Researcher: The binder covers a mostly helical surface of the Deinococcus terminase small subunit, where nonpolar side chains lie among charged ones.

The target sequence is: MARTDWGAVRLDFIHDPEKATLKQFCGKRKISYSTASKRSAREDWEAERQTHWQKVERAATEQVAEMQVGVTARDVAQKLSQIQAMKMNALKYAGGLDGADVAYEKPHEAVAAYERLEKLERLILGESTEHIRVDDARQMVSAVIQVIRDEVRDHDTLERITARLISLGPPGGGSADAHRALPN

The starting 67-residue minibinder is: MSIRERVRALIEQGRPPSRAVFEVLVELGGKLSPEEKRELAEIIEEIEERWEEVLSDPEKRREFFGQ

Backbone model:
Amino acid sequence: MARTDWGAVRLDFIHDPEKATLKQFCGKRKISYSTASKRSAREDWEAERQTHWQKVERAATEQVAEMQVGVTARDVAQKLSQIQAMKMNALKYAGGLDGADVAYEKPHEAVAAYERLEKLERLILGESTEHIRVDDARQMVSAVIQVIRDEVRDHDTLERITARLISLGPPGGGSADAHRALPN
Amino acid sequence: MSIRERVRALIEQGRPPSRAVFEVLVELGGKLSPEEKRELAEIIEEIEERWEEVLSDPEKRREFFGQ
């Protein structure tokens, strides 16, 4: 007479990623639904399952938000690199140096351009030091996670998506091309 | 006073290097001798090299961008 390990059954139910109903879960595992239902009601299996998956959702949301910060930081770095190149070109032109890539019509236009580029740089740096507002980030990340869960049924496809998200993360975590400067 | 000395003085006052160069150019009205142009070109190259070092070094990039 096999003994049912009700502690293991409870944990398997709580952690079930398919979130099957207790009846479906018991049917698949050939376990007494009547007994499981009584234990679930007594031990609050449904409440613990809900708590577990809320924690998982929160953790996944935070992880995707951290990945998005990394993507945003890379985009900011590319914009700052372009602005630096334009600032250096304006200085070269204003100083009468050879090799300015963008010709201004008059030297004072290069001086004015430098000031505007510095204002843009400060605006971008201010935006990059502001965290994405928490509510907006959580809503966007939650929507992305939901789309992924709704559209991806295939485990291999989900693994590929996850790997690609990781490869877009911090430098040194993959072979992603970091475009340090514009060509020419 | 040379362009390097003028730029260094402004950096010591807290100006970023590119801003320091810009302010020196405005002070001189953009009228530089050939020697001053050569000096300016050297300073600009040094600034450009520093940016390339920051962007190519993962540790310095993490410090700058908080990655």
């Amino acid at each position: 007479m096999a003994r049912t390990d009700w502690g293991a059954v409870r944990l398997d139910f709580i952690h079930d990623p398919e979130k099957a109903t207790l009846k479906q879960f018991c049917g698949k595992r050939k376990i007494s639904y009547s007994t499981a239902s009584k234990r679930s009601a007594r031990e609050d299996w449904e409440a613990e399952r809900q708590t577990h998956w809320q924690k998982v959702e929160r953790a996944a949301t935070e992880q995707v938000a951290e990945m998005q910060v990394g993507v945003t930081a890379r985009d900011v770095a590319q914009k700052l690199s372009q602005i630096q190149a334009m600032k250096m070109n304006a200085l070269k032109y204003a100083g009468g140096l050879d090799g300015a890539d963008v010709a201004y019509e008059k030297p004072h236009e290069a001086v004015a351009a430098y000031e505007r580029l510095e204002k843009l740089e400060r605006l971008i740096l201010g935006e990059s030091t502001e965290h994405i507002r928490v509510d907006d980030a959580r809503q966007m990340v939650s929507a992305v996670i939901q789309v992924i869960r709704d559209e991806v049924r295939d485990h291999d496809t989900l693994e590929r998506i996850t790997a690609r998200l990781i490869s877009l993360g911090p430098p040194g975590g993959g072979s992603a091309d970091a475009h340090r400067a514009l060509p020419n | 006073m040379s362009i390097r000395e003028r730029v260094r003085a402004l950096i010591e006052q807290g100006r970023p290097p590119s801003r320091a160069v810009f302010e020196v150019l405005v002070e001189l009205g953009g009228k530089l001798s050939p020697e001053e142009k050569r000096e300016l070109a050297e300073i600009i190259e040094e600034i450009e090299e520093r940016w390339e070092e920051v962007l190519s070094d993962p540790e310095k990039r993490r410090e700058f961008f908080g990655q």

How does it sit?

Modeller: Binder helix 2 lies against target L91, V111 and Y114, helix 3 runs from target L97 past M88 to L80, and helix 4 reaches target A77. All structures and binding changes here come from computation, not measurement. Each step swaps binder residues in the incumbent, the best design so far.

Researcher: What does R19Y+F22N do?

Modeller: It ranks far lower, with no reliable placement on the target. Binder R19 forms salt bridges with target E115 and E118, while F22 rests against target L91, V111, Y114 and E115. Losing both charge and nonpolar bulk probably explains it, though their shares are unknown.

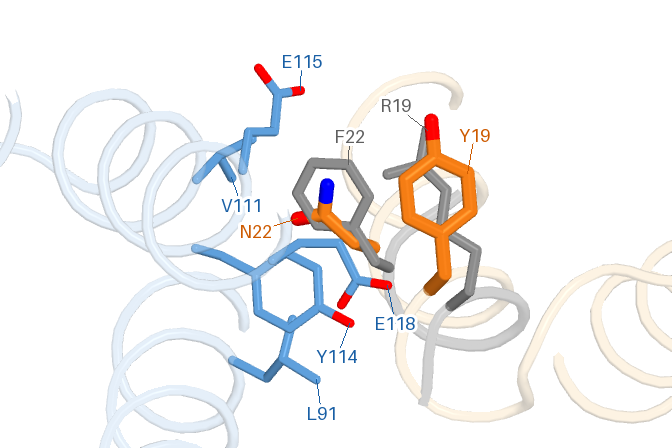
R19Y+F22N near target L91, Y114, E115 and E118, with old side chains gray, new ones orange and target residues blue. Only one of the repeated predictions is pictured each time, with dashes for its possible hydrogen bonds; a bond that most other predictions lack is treated as absent in the text.

Researcher: And P58L+Q67F?

Modeller: The ranking hardly moves. Binder L58 only grazes target A77, and F67 finds no lasting partner where glutamine brushed target A73. Neither greasy side chain settles onto the surface.

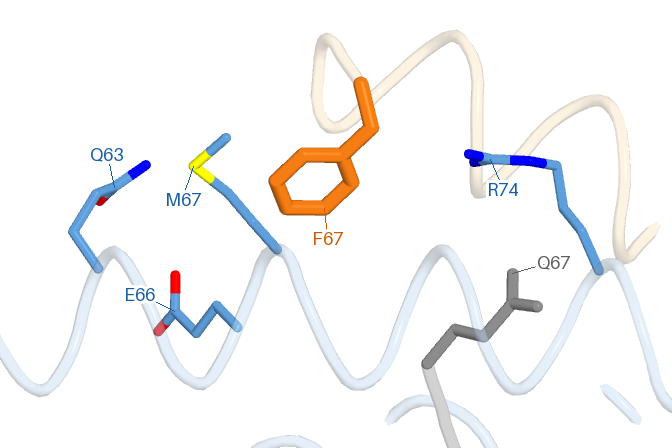
Q67F near target M67 and R74, with the old binder overlaid on the new pose.

Researcher: What about F64Y, on helix 4?

Modeller: It ranks higher and becomes the incumbent. The phenylalanine skims target L125 and the tyrosine holds no stable contact, so the contacts leave this gain unexplained.

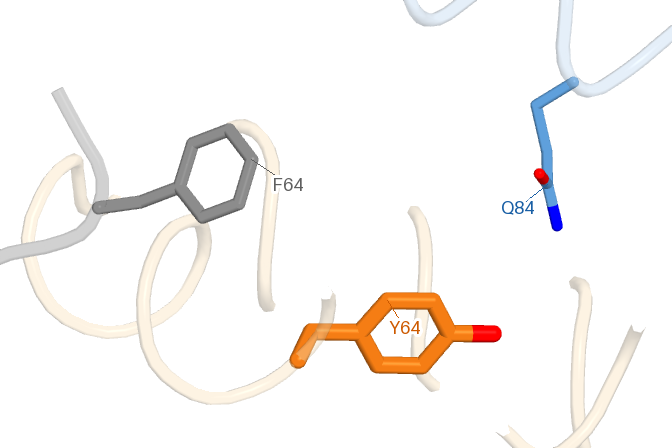
F64Y near target Q84, with the old binder overlaid on the new pose.

Researcher: How does R19Q+L40P+I44F fare?

Modeller: The modelled interface deteriorates sharply, leaving no trustworthy pose. Glutamine lacks R19's charge, proline may disrupt helix 3 where L40 meets target L97, and phenylalanine may crowd I44's place against target L91 and K92. Any could be responsible.

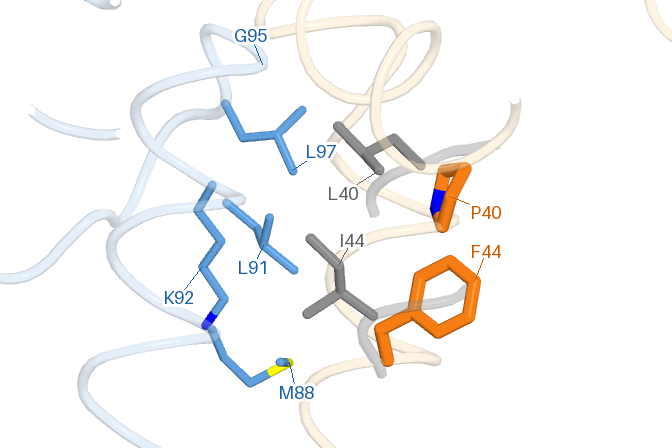
L40P and I44F near target L91, K92 and L97, with the variant overlaid on the earlier pose.

Researcher: What happens with L25M?

Modeller: It ranks lower. Methionine keeps leucine's contact with target L91 and adds A94, but the binder shifts: its L40 leaves target L97 and its I44 leaves L91. A longer reach on helix 2 seems to cost packing on helix 3.

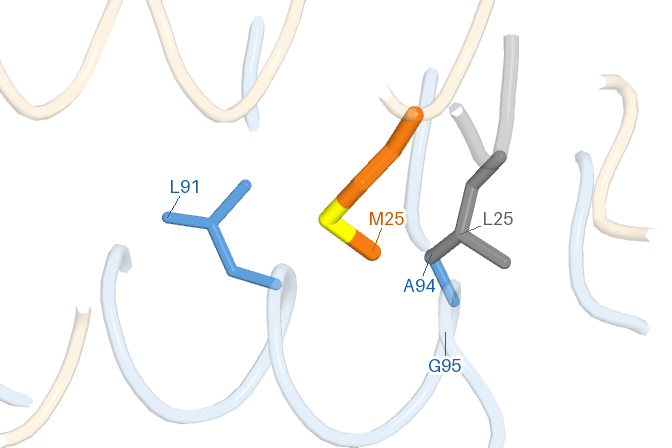
L25M beside target L91, A94 and G95.

Researcher: And F65M?

Modeller: Predicted binding is essentially unchanged. Methionine retains the ring's contact with target L80, adds V76 and A77, and makes a backbone hydrogen bond with target S128. Extra contacts need not bring a gain, and F65 stays.

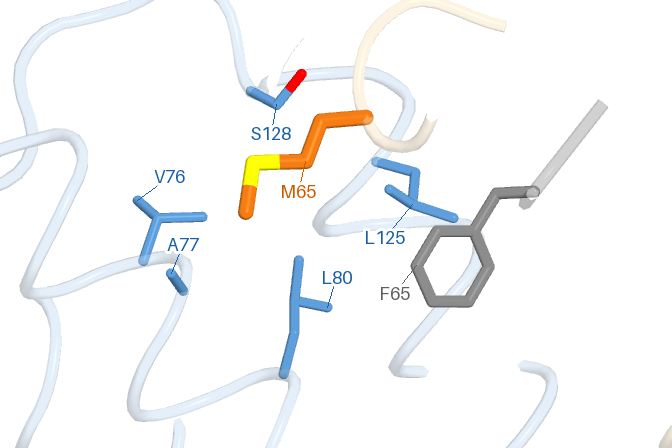
F65M among target V76, A77, L80 and S128, with the old binder overlaid on the new pose.

Researcher: What comes of E48V+F65Y?

Modeller: The pair is predicted to destabilize the complex. Valine still touches target M88 but cannot make E48's salt bridge to target K92, and the ring at binder position 65 moves from target L80 to E121 and L125. Either change could matter.

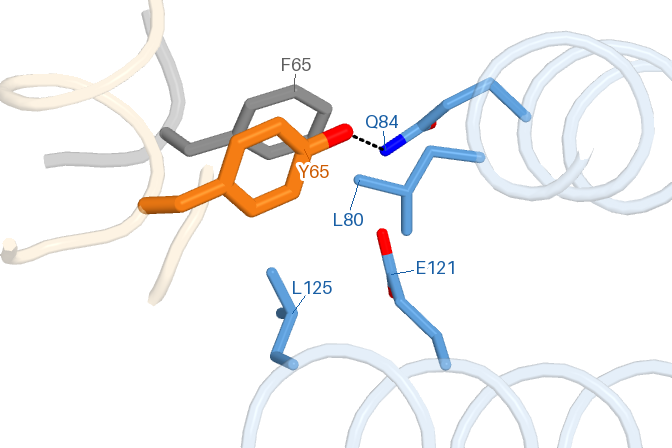
F65Y near target L80, E121 and L125.

Researcher: How about W51F+Q67I?

Modeller: The modelled interface improves, and both swaps carry forward. The smaller ring on helix 3 keeps target L80 and Q84 while releasing S81. At the binder's tip, isoleucine settles against target V76 and A77, where glutamine had no regular partner. That nonpolar match plausibly helps, but neither swap is tested alone.

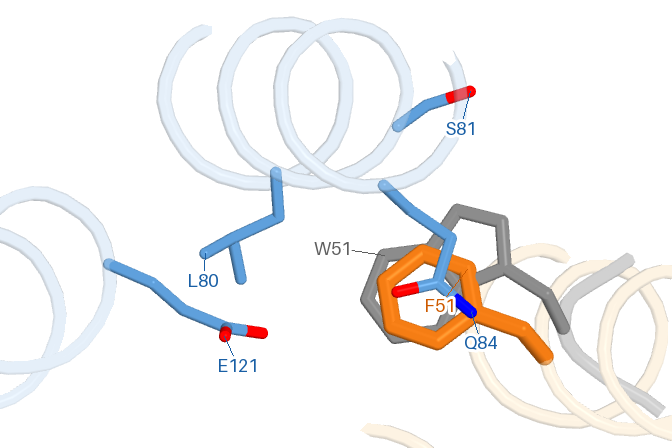
W51F beside target L80, S81 and Q84.

Researcher: What does V21F give?

Modeller: A steep drop in rank, and no dependable pose. Binder V21 sits against target L91, apparently in a space too tight for a ring.

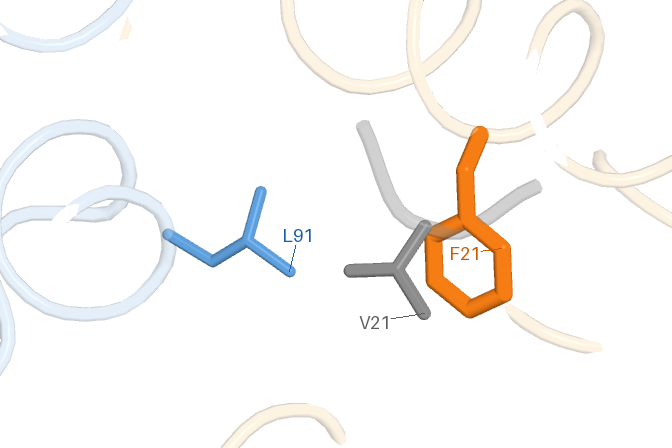
V21F beside target L91, with the variant overlaid on the earlier pose.

Researcher: And L25F?

Modeller: The modelled interface deteriorates. The ring extends from target L91 to A94 and G95, but binder S18 and R19 lose hydrogen bonds to target Y114, and binder F22 leaves L91. As with methionine, reaching farther than leucine seems to unsettle other contacts.

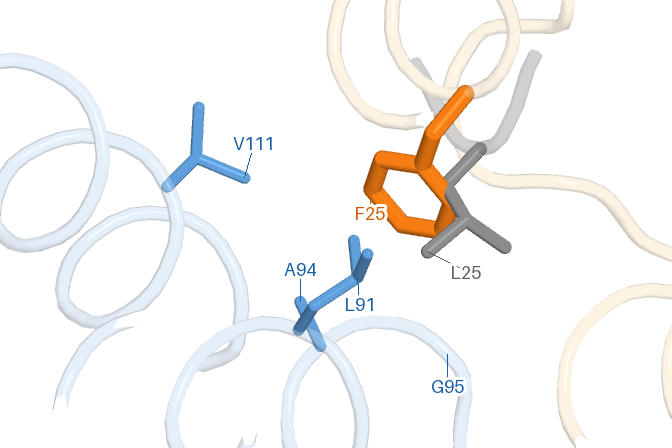
L25F beside target L91, A94 and G95.

Researcher: What about R19M?

Modeller: This swap is predicted to destabilize the complex. The backbone hydrogen bond to target Y114 survives and methionine leans on target E118, but the salt bridges to E115 and E118 vanish. With position 19 changed alone, this suggests that its positive charge matters.

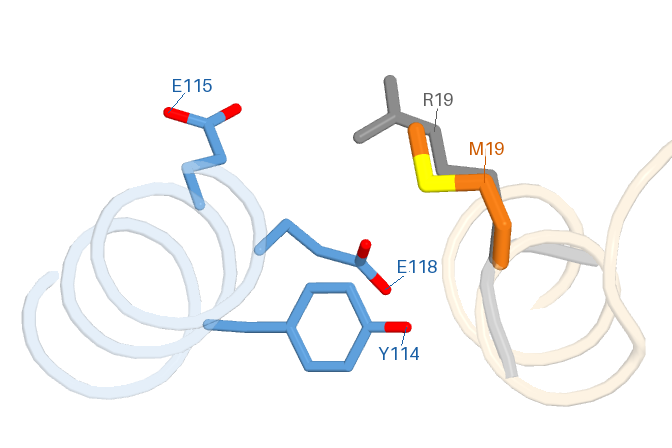
R19M facing target Y114, E115 and E118.

Researcher: How does I44M+F51R do?

Modeller: It ranks much lower, and the binder's placement becomes uncertain. Binder I44 nestles against target M88, L91 and K92, and F51 against target L80 and Q84. A flexible chain at the first site or a charge at the second could spoil that packing.

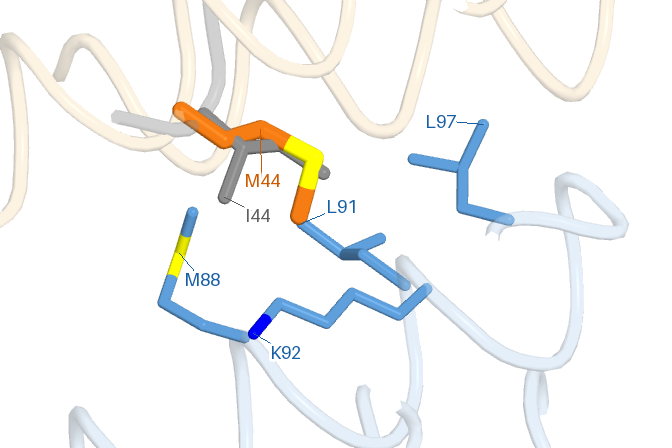
I44M near target M88, L91 and K92.

Researcher: And R19Y+L40R+A41W?

Modeller: The modelled interface deteriorates badly, with no credible pose. Binder R19's salt bridges are forfeited, while a charge replaces L40 against target L97 and a large ring replaces A41, which just brushes it. The causes cannot be separated.

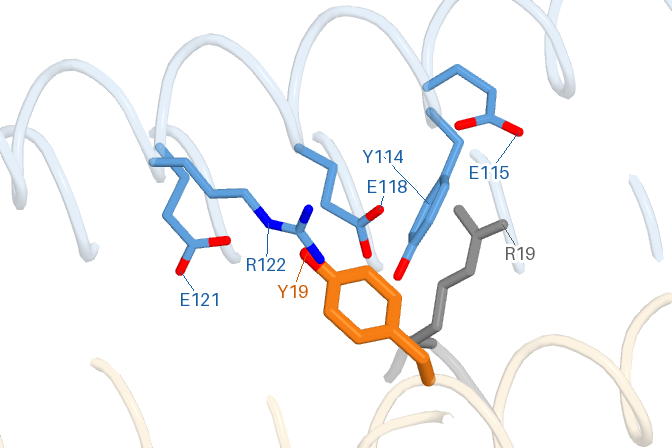
R19Y near target Y114, E115 and E118, with the variant overlaid on the earlier pose.

Researcher: What does F22M change?

Modeller: It ranks about level, so F22 stays. Methionine keeps target L91, V111 and Y114 and gives up E115, while binder S18, L25 and V26 pick up packing nearby. Nonpolar bulk seems sufficient here, with or without a ring.

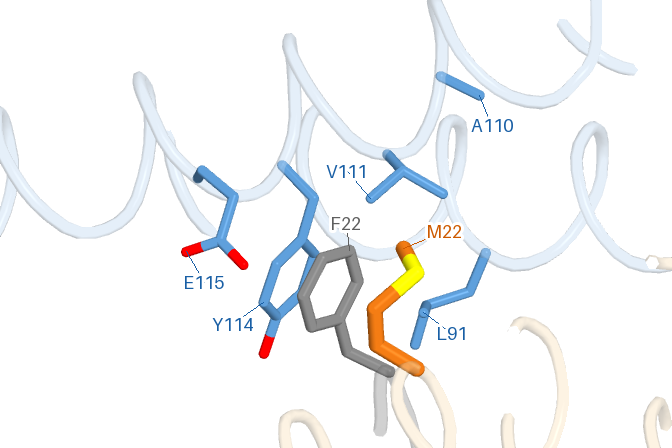
F22M among target L91, V111 and Y114.

Researcher: What of P16S+L28R+L55M?

Modeller: Together they are predicted to stabilize the complex, and all join the incumbent. Binder positions 16 and 28 have no sustained target contact before or after. M55 keeps target A77 but drops leucine's contacts with L80 and S81. Binder L32 gains target G95, while binder K37 and L40 lose target G96 and L97, respectively. The contacts offer no clear explanation, and no single swap can be credited.

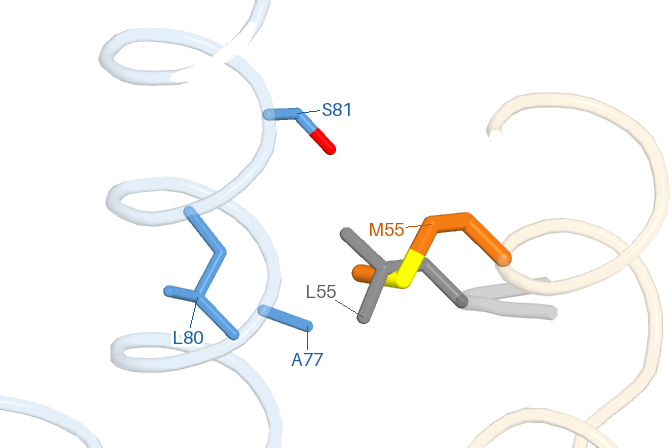
L55M beside target A77, L80 and S81.

Researcher: How does F51L compare?

Modeller: It ranks below the incumbent. Leucine keeps target Q84 and trades S81 for M88, while binder M55 leaves target A77 and binder I67 leaves V76 and A77. A ring here, phenylalanine or the earlier tryptophan, may help seat this end of the binder.

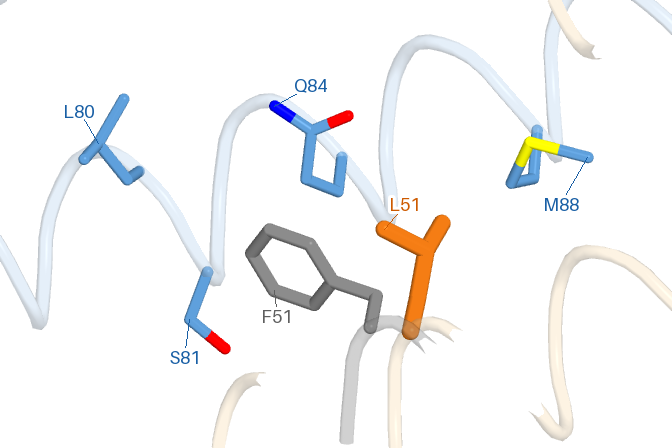
F51L near target S81, Q84 and M88.

Researcher: And M55F?

Modeller: The modelled interface gets worse. The ring spreads from target A77 to L80 and S81, but binder F51 loses target S81 and binder L32 loses target G95. A rigid ring may fit less easily here than leucine or methionine.

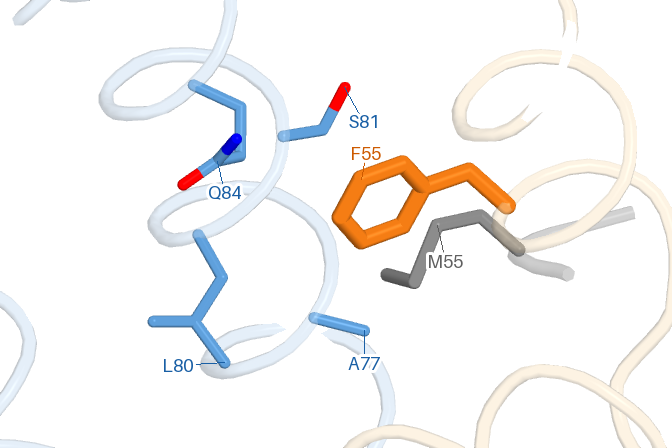
M55F beside target A77, L80 and S81.

Researcher: What does R61L do?

Modeller: It ranks far lower. Binder R61, on helix 4, only skims target A77; leucine has no persistent contact, and binder I67 also loses A77. These small changes do not explain so large a drop.

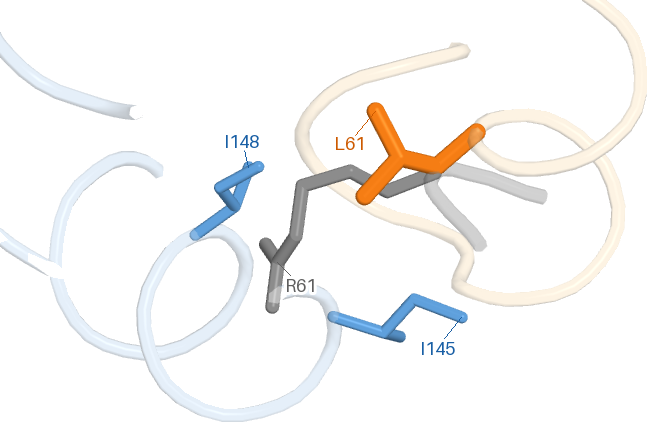
R61L near target I145 and I148, with the old binder overlaid on the new pose.

Researcher: Which design is best overall?

Modeller: The one carrying P16S+L28R+W51F+L55M+F64Y+Q67I, which ranks far above the start and has a confidently predicted interface.

Its sequence is: MSIRERVRALIEQGRSPSRAVFEVLVERGGKLSPEEKRELAEIIEEIEERFEEVMSDPEKRREYFGI

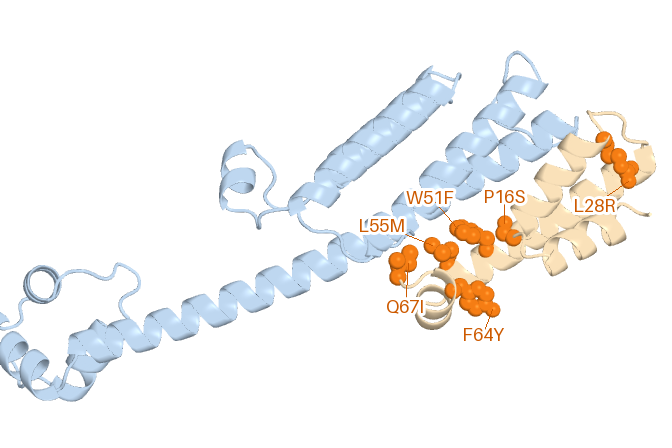
The final complex, with the target pale blue, the binder pale orange and side chains that differ from the start as orange spheres.

Researcher: So what does this target want from a binder?

Modeller: The predictions favor closely fitted nonpolar packing flanked by matching charges. Around target L91, that means a compact valine at binder position 21, phenylalanine or methionine at 22, and leucine at 25. Binder R19 supplies positive charge for target E115 and E118, next to S18, which hydrogen-bonds to target K87 and Y114.

On helix 3, the best design keeps I44 and I47 against target L91 and M88, with E48 pairing with target K92, though none is tested alone. Farther along, the predictions favor a ring at binder position 51 by target Q84, methionine over phenylalanine at 55, and nonpolar side chains at 65 and 67 for target L80, V76 and A77. They also favor binder R61 and Y64, for reasons the contacts do not reveal.

They argue against enlarging binder positions 21 or 25, removing R19's charge and, less certainly, putting proline or charges into the nonpolar face of helix 3. A swap that gains local contacts can still rank lower when the rest of the binder loses its fit.